Designing a minibinder against an SRPBCC domain-containing protein

The target is an SRPBCC domain-containing protein from Actinomycetes.

Target sequence: MSTIRWPAGHTPDGAAIHVVNTGTTTAPPEAVWTWLIRPDHWAEYYGNVKKVKHISGPWPEVAIGSTFSWMTFNTRVTTKVTEFDPYARLAWTGGGLGSVGHHAWRLTPTGDGRTEIHTEETQRGAASRLFAPMLRRNMRTWHQRWVDELAVIAAGGRRP

Starting binder sequence: MDIIDAIAAILEYLLENADDDEFDQFADMTLDYFNDEDFSDEDAAELLAILDEFRDRFRRRRR

Structure prediction before any mutation:
Amino acid sequence: MSTIRWPAGHTPDGAAIHVVNTGTTTAPPEAVWTWLIRPDHWAEYYGNVKKVKHISGPWPEVAIGSTFSWMTFNTRVTTKVTEFDPYARLAWTGGGLGSVGHHAWRLTPTGDGRTEIHTEETQRGAASRLFAPMLRRNMRTWHQRWVDELAVIAAGGRRP
Amino acid sequence: MDIIDAIAAILEYLLENADDDEFDQFADMTLDYFNDEDFSDEDAAELLAILDEFRDRFRRRRR
């Protein structure tokens, strides 16, 4: 069951695309968080990120209202942080090519000393519907790489 | 509506609402989709003709 706080208009019901990815790490939530809130360092561990550019709001550590653009899936997207609960929840709304998406992260300490990393994204719009089979497959694959590499880099003891 | 008709409809929208970079990104995504899926030679040829037509129309709107 998803515990993501979906804004109105971004819920999974009726979305063209909805992907869910999870993983675990031995790192505490603070260590995972430190990497997650630095878009300028995402490319160090996640290969599907290029050309991150600050637009407005808090930076380089993002917070509510931080707005930036970046390339992912060979598409330039503009992104605004809409949920920010330190060490626990981060979400943003983004768009490009006539599509809009909401991408949310949740970090949960487990009872065995690890951290669960949970992420979901929904997308809507004509391009998302048209290319849904390809985009859904690619998003599942790449977002799992994101989760797995975040889990690894967070456990390595280094900070961005 | 078949996929070619849907692509053409989006290209008509982009002609009035997008810059050259946005057009190029959509064209590339469309070609990637056709390469990633198993489309007929006829559909692939029709797609290329439509993309060429719209590329010319994009160039003309800037003059």
């Amino acid at each position: 069951m998803s515990t993501i706080r979906w804004p109105a208009g971004h819920t999974p019901d009726g979305a063209a695309i909805h992907v869910v990815n999870t993983g675990t790490t031995t790192a505490p939530p603070e260590a995972v968080w430190t990497w997650l809130i630095r878009p300028d360092h995402w490319a160090e561990y996640y290969g599907n990120v290029k050309k991150v550019k600050h637009i407005s709001g808090p930076w380089p550590e993002v917070a509510i209202g931080s707005t930036f653009s970046w390339m992912t899936f060979n598409t330039r997207v503009t992104t605004k942080v809409t949920e920010f609960d330190p060490y626990a929840r981060l979400a943003w709304t983004g768009g490009g090519l006539g599509s809009v998406g909401h991408h949310a992260w949740r970090l949960t300490p487990t009872g065995d000393g690890r951290t669960e990393i949970h992420t979901e994204e929904t997308q809507r719009g004509a391009a998302s519907r048209l290319f849904a089979p390809m985009l859904r497959r690619n998003m599942r694959t790449w977002h799992q790489r994101w989760v797995d590499e975040l889990a690894v880099i967070a456990a390595g003891g280094r900070r961005p | 509506m078949d996929i070619i008709d849907a692509i053409a409809a989006i290209l008509e929208y982009l002609l009035e609402n997008a810059d050259d970079d946005e057009f190029d990104q959509f064209a590339d995504m469309t070609l990637d989709y056709f390469n990633d899926e198993d489309f007929s030679d006829e559909d692939a040829a029709e797609l290329l003709a439509i993309l060429d037509e719209f590329r010319d129309r994009f160039r003309r709107r800037r003059r």

Every structure and effect reported here rests on computational prediction rather than measurement.

Trial 1. How does predicted affinity change with Q25M and Y33W, both in the binder's second helix?

Result: Predicted affinity falls. Neither the starting design nor this variant can be placed reliably on the target, so contacts cannot explain the loss. The starting design remains the baseline.

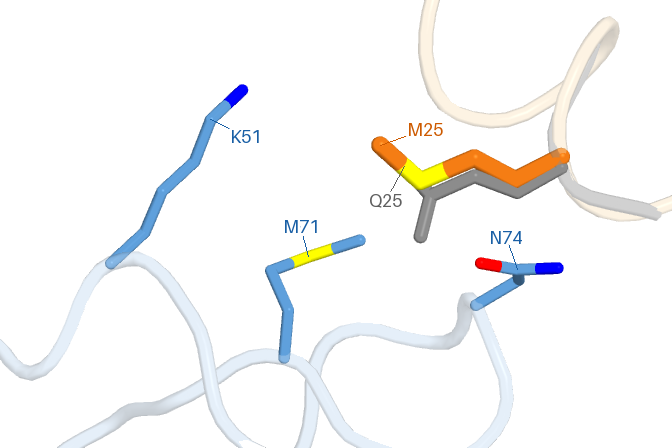
Q25M near target Lys51, Met71 and Asn74, with the old binder laid onto the new pose; old side chains are gray, new ones orange and target residues blue. The close-ups each come from a single predicted structure, whose polar contacts are dashed; the text follows the consensus of the predictions, so the two can differ.

Trial 2. Can A18G, in a loop, and D36F, in helix 2, be regarded as beneficial for engaging the target?

Result: Yes, the predicted benefit is large. The binder now takes a defined position, with its Phe36 against target Pro133, Met134 and Arg137, while its Gly18 makes no lasting contact. An aromatic ring plausibly covers this largely nonpolar patch better than a charged aspartate, though a more flexible loop may also help. Both mutations enter the baseline.

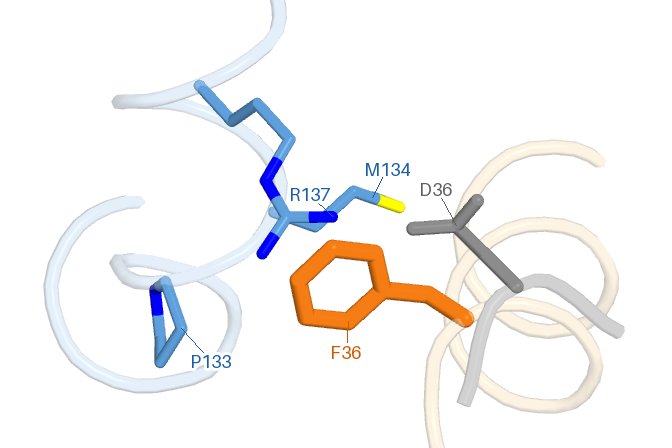
D36F beside target Pro133, Met134 and Arg137.

Trial 3. Suppose the budget covers only variants expected to improve binding. Does I3F with D32V qualify?

Result: It does not; predicted binding drops sharply. In the baseline, binder Ile3 in helix 1 rests on target Leu130, and binder Asp32 in helix 2 on target Met134. The variant has no dependable placement. The ring may be too bulky, or valine may suit the helix poorly, but the effects cannot be separated.

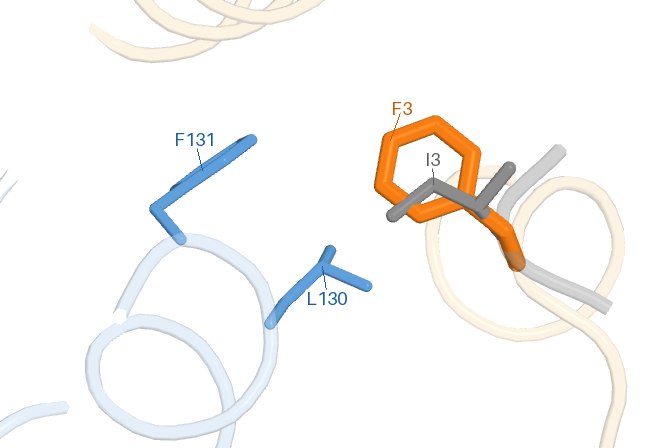
I3F beside target Leu130 and Phe131.

Trial 4. Is the T30S variant, altered in helix 2, predicted to bind worse than the baseline?

Result: No, better. Binder residue 30 only grazes target Phe131 before and after, but binder Ile7 now settles against that ring. Shedding a methyl group while keeping the hydroxyl may let the helices fit more closely around it. T30S is carried forward.

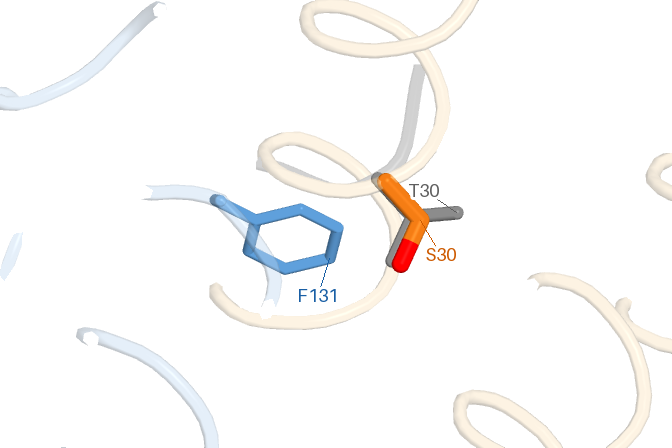
T30S beside target Phe131.

Trial 5. What change in predicted affinity results from I7M, F26D, S30G and F36V?

Result: Predicted affinity falls steeply, and the binding position becomes uncertain. Binder Ile7, Phe26 and, marginally, Ser30 meet target Phe131 in the baseline, with Phe26 also reaching target Leu97. The variant puts a charge into this oily cluster, adds a helix-loosening glycine and removes the binder's Phe36 ring. Any of these could contribute.

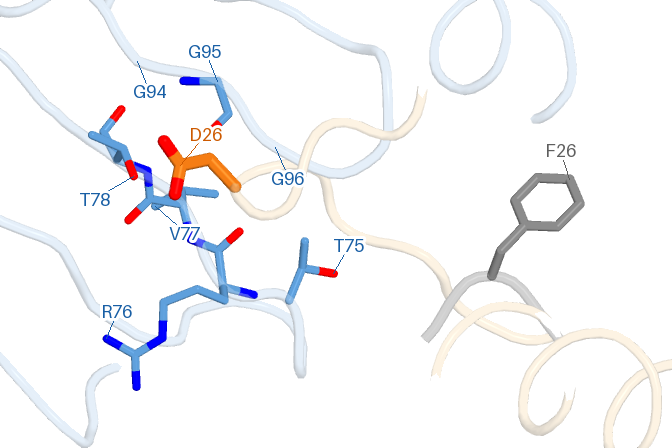
F26D laid onto the earlier pose, near target Thr75 to Thr78 and Gly94 to Gly96.

Trial 6. Are D2T, in a loop, and D32E, in helix 2, beneficial for engaging the target?

Result: No, they are predicted to be inconsequential. Binder residue 2 has no stable contact in either form. Binder Glu32 keeps the contact with target Met134 and adds a hydrogen bond to target Asn138, which may earn little in competition with water. The baseline stands.

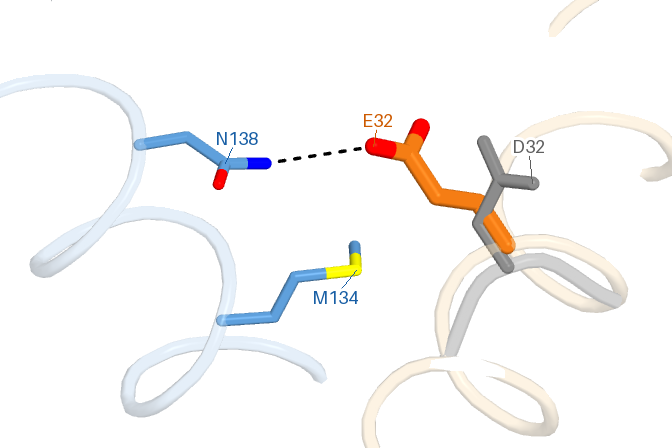
D32E beside target Met134 and Asn138.

Trial 7. If only improved binders merit funding, does the helix 2 pair D28T and S30Y qualify?

Result: It does not; expected binding goes far down. Binder Asp28 and Ser30 only brush target Asn74 and Phe131, respectively, yet replacing them leaves no credible docking. A light contact need not mean spare room, and tyrosine may crowd position 30, although D28T could share the blame.

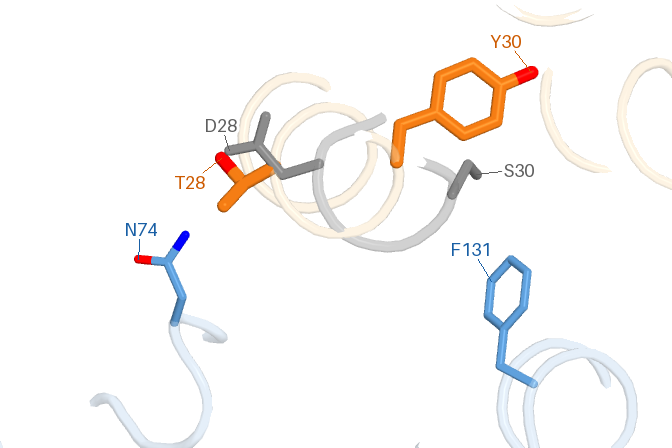
S30Y and D28T laid onto the earlier pose, near target Asn74 and Phe131.

Trial 8. Is the A6Q variant, altered in helix 1, expected to bind worse than the baseline?

Result: No, they are comparable. Binder Gln6 lies against target Leu130 just as alanine does, so the longer, polar side chain seems tolerated without adding anything. Alanine stays.

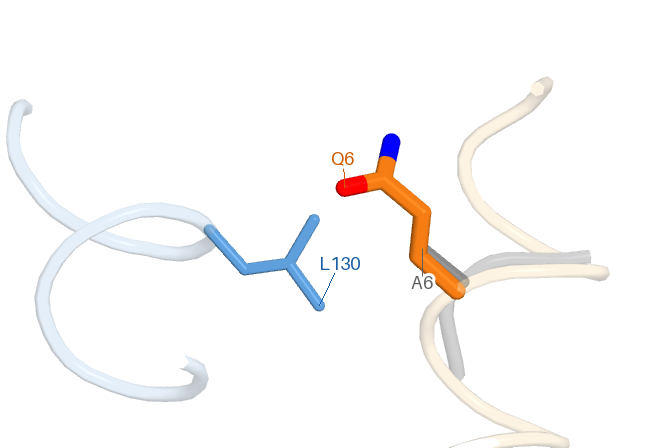
A6Q beside target Leu130.

Trial 9. How does predicted affinity respond to A6V at the same position?

Result: Predicted affinity falls. Valine still meets target Leu130, but binder Ile7 loses its contact with target Phe131. Since the larger glutamine is tolerated, shape is a likelier cause than size: valine branches next to the backbone and may nudge helix 1 out of position.

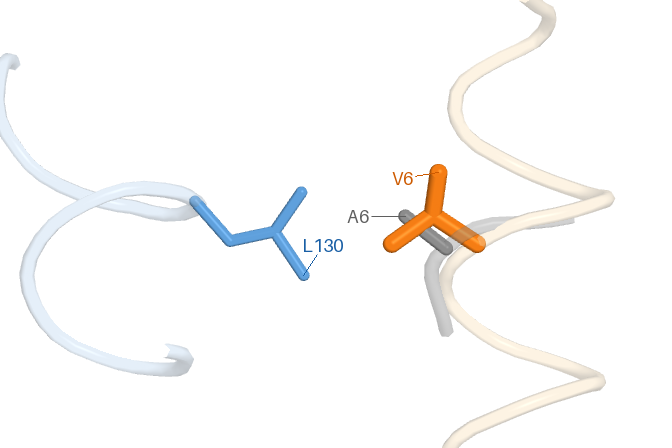
A6V beside target Leu130.

Trial 10. Can D32M with Y33V, in helix 2, be considered beneficial?

Result: No, the pair is predicted to be highly detrimental, and no clear binding arrangement survives. In the baseline, binder Tyr33 spans target Phe131 and Met134, and binder Asp32 also leans on that methionine. Valine is probably too short to do the ring's work, though its effect is not isolated.

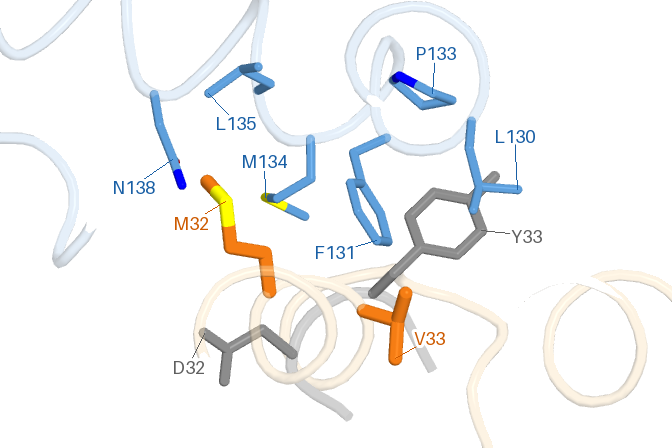
Y33V and D32M near target Leu130, Phe131, Met134 and Asn138.

Trial 11. With money only for gains in binding, does the combination of E22V, D32F, Y33E and F36K qualify?

Result: It does not; modelled binding drops heavily, leaving the placement unresolved. Binder Glu22 only skims target Leu97, whereas binder Tyr33 and Phe36 together cover target Phe131, Pro133, Met134 and Arg137. Charged replacements probably suit that surface poorly, and a new ring at binder position 32 does not rescue the combination.

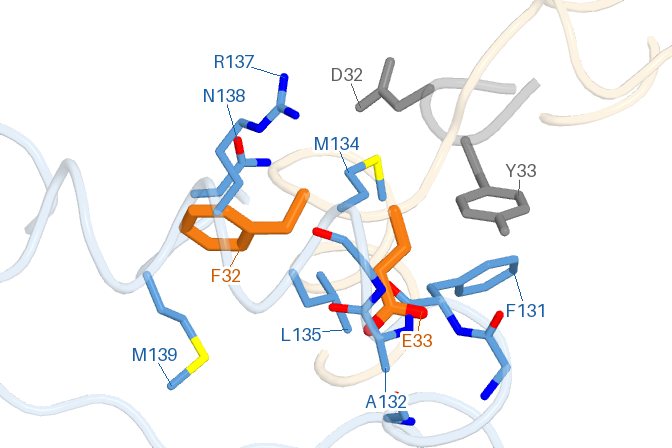
Y33E and D32F laid onto the earlier pose, near target residues including Phe131, Pro133, Met134 and Arg137.

Trial 12. Is the variant with A6L, E22Q, Q25Y and Y33L predicted to bind worse than the baseline?

Result: Yes, much worse, with no trustworthy fit. In the baseline, binder Gln25 lies against target Thr75 and Leu97 and hydrogen-bonds to the backbone of target Arg76. Tyrosine may not reproduce that geometry, and leucine may cover less than binder Tyr33 does. With positions 6 and 22 also changing, the cause stays open.

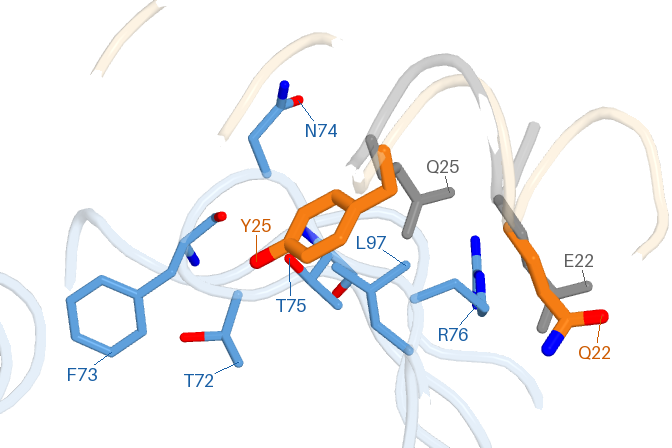
Q25Y and E22Q laid onto the earlier pose, near target Thr75, Arg76 and Leu97.

Trial 13. What happens to predicted affinity with I7N and S30A?

Result: Predicted affinity falls a long way, and the binder has no settled position. Both original residues border target Phe131, binder Ile7 closely and Ser30 lightly. Polar asparagine is probably a poor partner for that ring, although losing the serine hydroxyl may matter too.

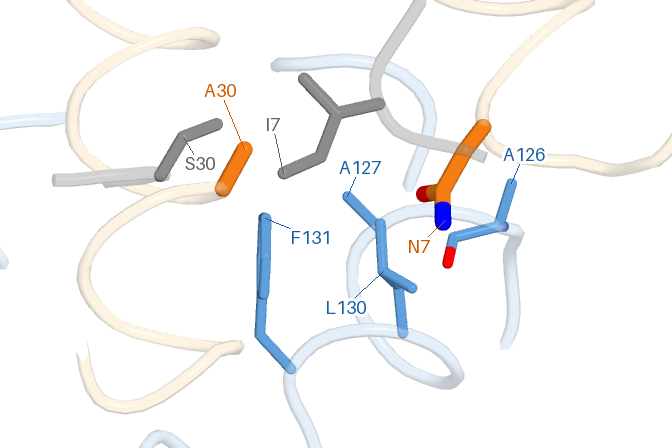
I7N and S30A laid onto the earlier pose, near target Ala126, Ala127, Leu130 and Phe131.

Trial 14. Do S30V and Y33L benefit engagement of the target?

Result: No, the predicted harm is large, and the docking becomes unreliable. Valine restores the branching that threonine has at binder position 30, while leucine replaces the ring lying on target Phe131 and Met134. Either could be responsible, and both explanations agree with earlier trials.

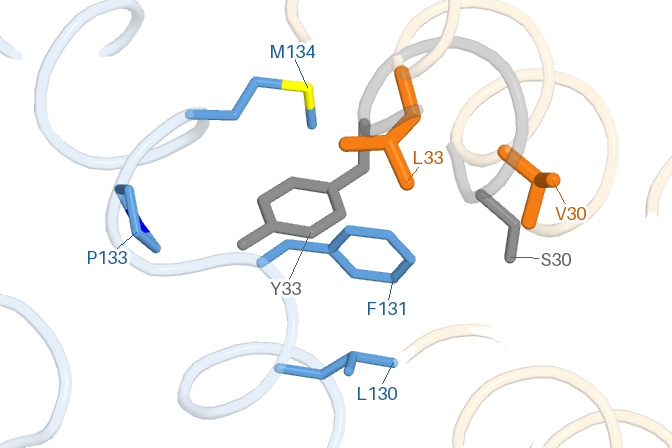
Y33L and S30V near target Leu130, Phe131, Pro133 and Met134.

Trial 15. On a budget reserved for better binding, does I7W with D28K qualify?

Result: It does not; computed binding goes sharply down. Binder Trp7 sits on target Leu130 instead of Phe131. That leucine also gains binder Phe26 and loses binder Ala6, suggesting that the bulky indole rearranges the packing. Binder Lys28 grazes target Asn74 as aspartate does, but a cost from the charge reversal cannot be excluded.

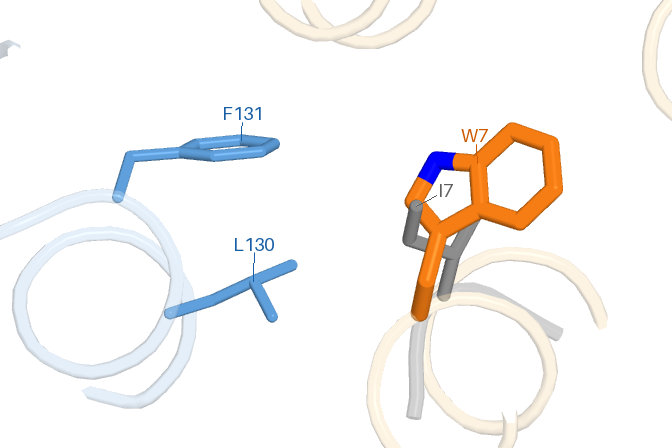
I7W beside target Leu130 and Phe131.

Trial 16. Is the Q25E variant predicted to bind worse than the baseline?

Result: No, the two are about equal. Binder Glu25 preserves the contacts with target Thr75 and Leu97 and the hydrogen bond to the backbone of target Arg76. Shape and hydrogen bonding appear to matter more here than charge. Glutamine is retained.

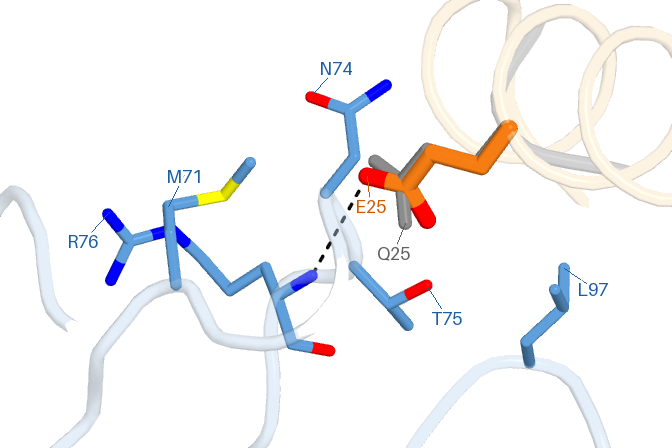
Q25E near target Met71, Asn74, Thr75, Arg76 and Leu97.

Trial 17. How does predicted affinity change with D21E, E22Q and N35K in helix 2, plus F39Y in a loop?

Result: Predicted affinity rises. The longer binder Glu21 just reaches target Met71 and Arg76, possibly drawn by the arginine's positive charge. Binder Gln22 keeps a faint contact with target Leu97, and binder positions 35 and 39 still make no persistent contact. No single mutation can be credited, and all four join the baseline.

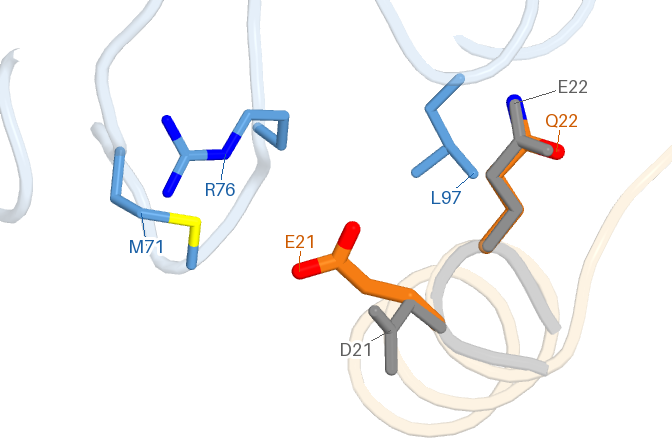
D21E and E22Q near target Met71, Arg76 and Leu97.

Trial 18. Can D32E, in helix 2, and R60E, in helix 3, be regarded as beneficial?

Result: No, their predicted effect is negligible. Either acid at binder position 32 rests on target Met134, and binder residue 60 has no regular target partner before or after. Neither mutation is kept.

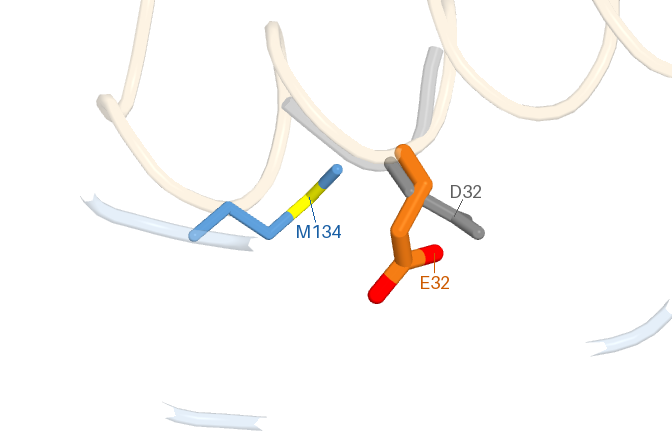
D32E beside target Met134.

The best design comes from trial 17. It carries A18G, D21E, E22Q, T30S, N35K, D36F and F39Y, has a confidently modelled interface, and is predicted to bind far better than the start.

Final binder sequence: MDIIDAIAAILEYLLENGDDEQFDQFADMSLDYFKFEDYSDEDAAELLAILDEFRDRFRRRRR

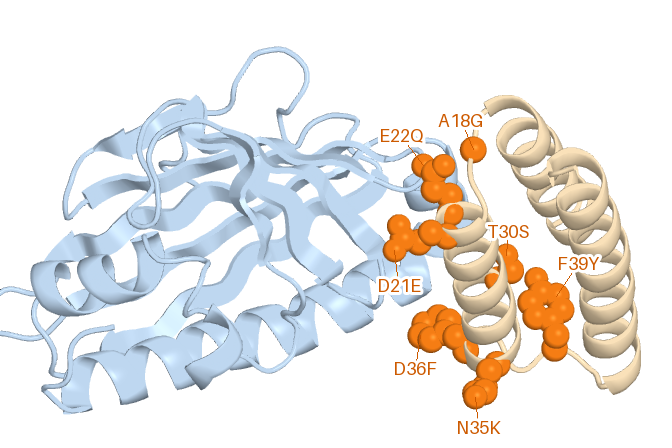
The final complex, with the target pale blue, the binder pale orange and side chains that differ from the start as orange spheres.

The predictions favor a binder that covers target Leu130, Phe131, Met134 and the loop residue Leu97 with well-fitted nonpolar side chains. From helix 1, binder Ile3 and Ala6 meet target Leu130, Ile7 meets target Phe131, and Ile10 meets target Ala126. From helix 2, binder Phe26 and Met29 bridge target Leu97 and Phe131, while the rings of binder Tyr33 and Phe36 share target Met134. The roles of binder Ile10 and Met29 rest on modelled contacts alone.

Around this core, the predictions favor serine at binder position 30 and accept glutamine or glutamate at 25, either acid at 32, and alanine or glutamine at 6. They disfavor valine at 6 and threonine at 30. Judging only from combined mutations, they also argue against bulky rings at 3, 7, 25 or 30, polar residues at 7 or 26, and giving up the aromatic side chains at 26, 33 or 36.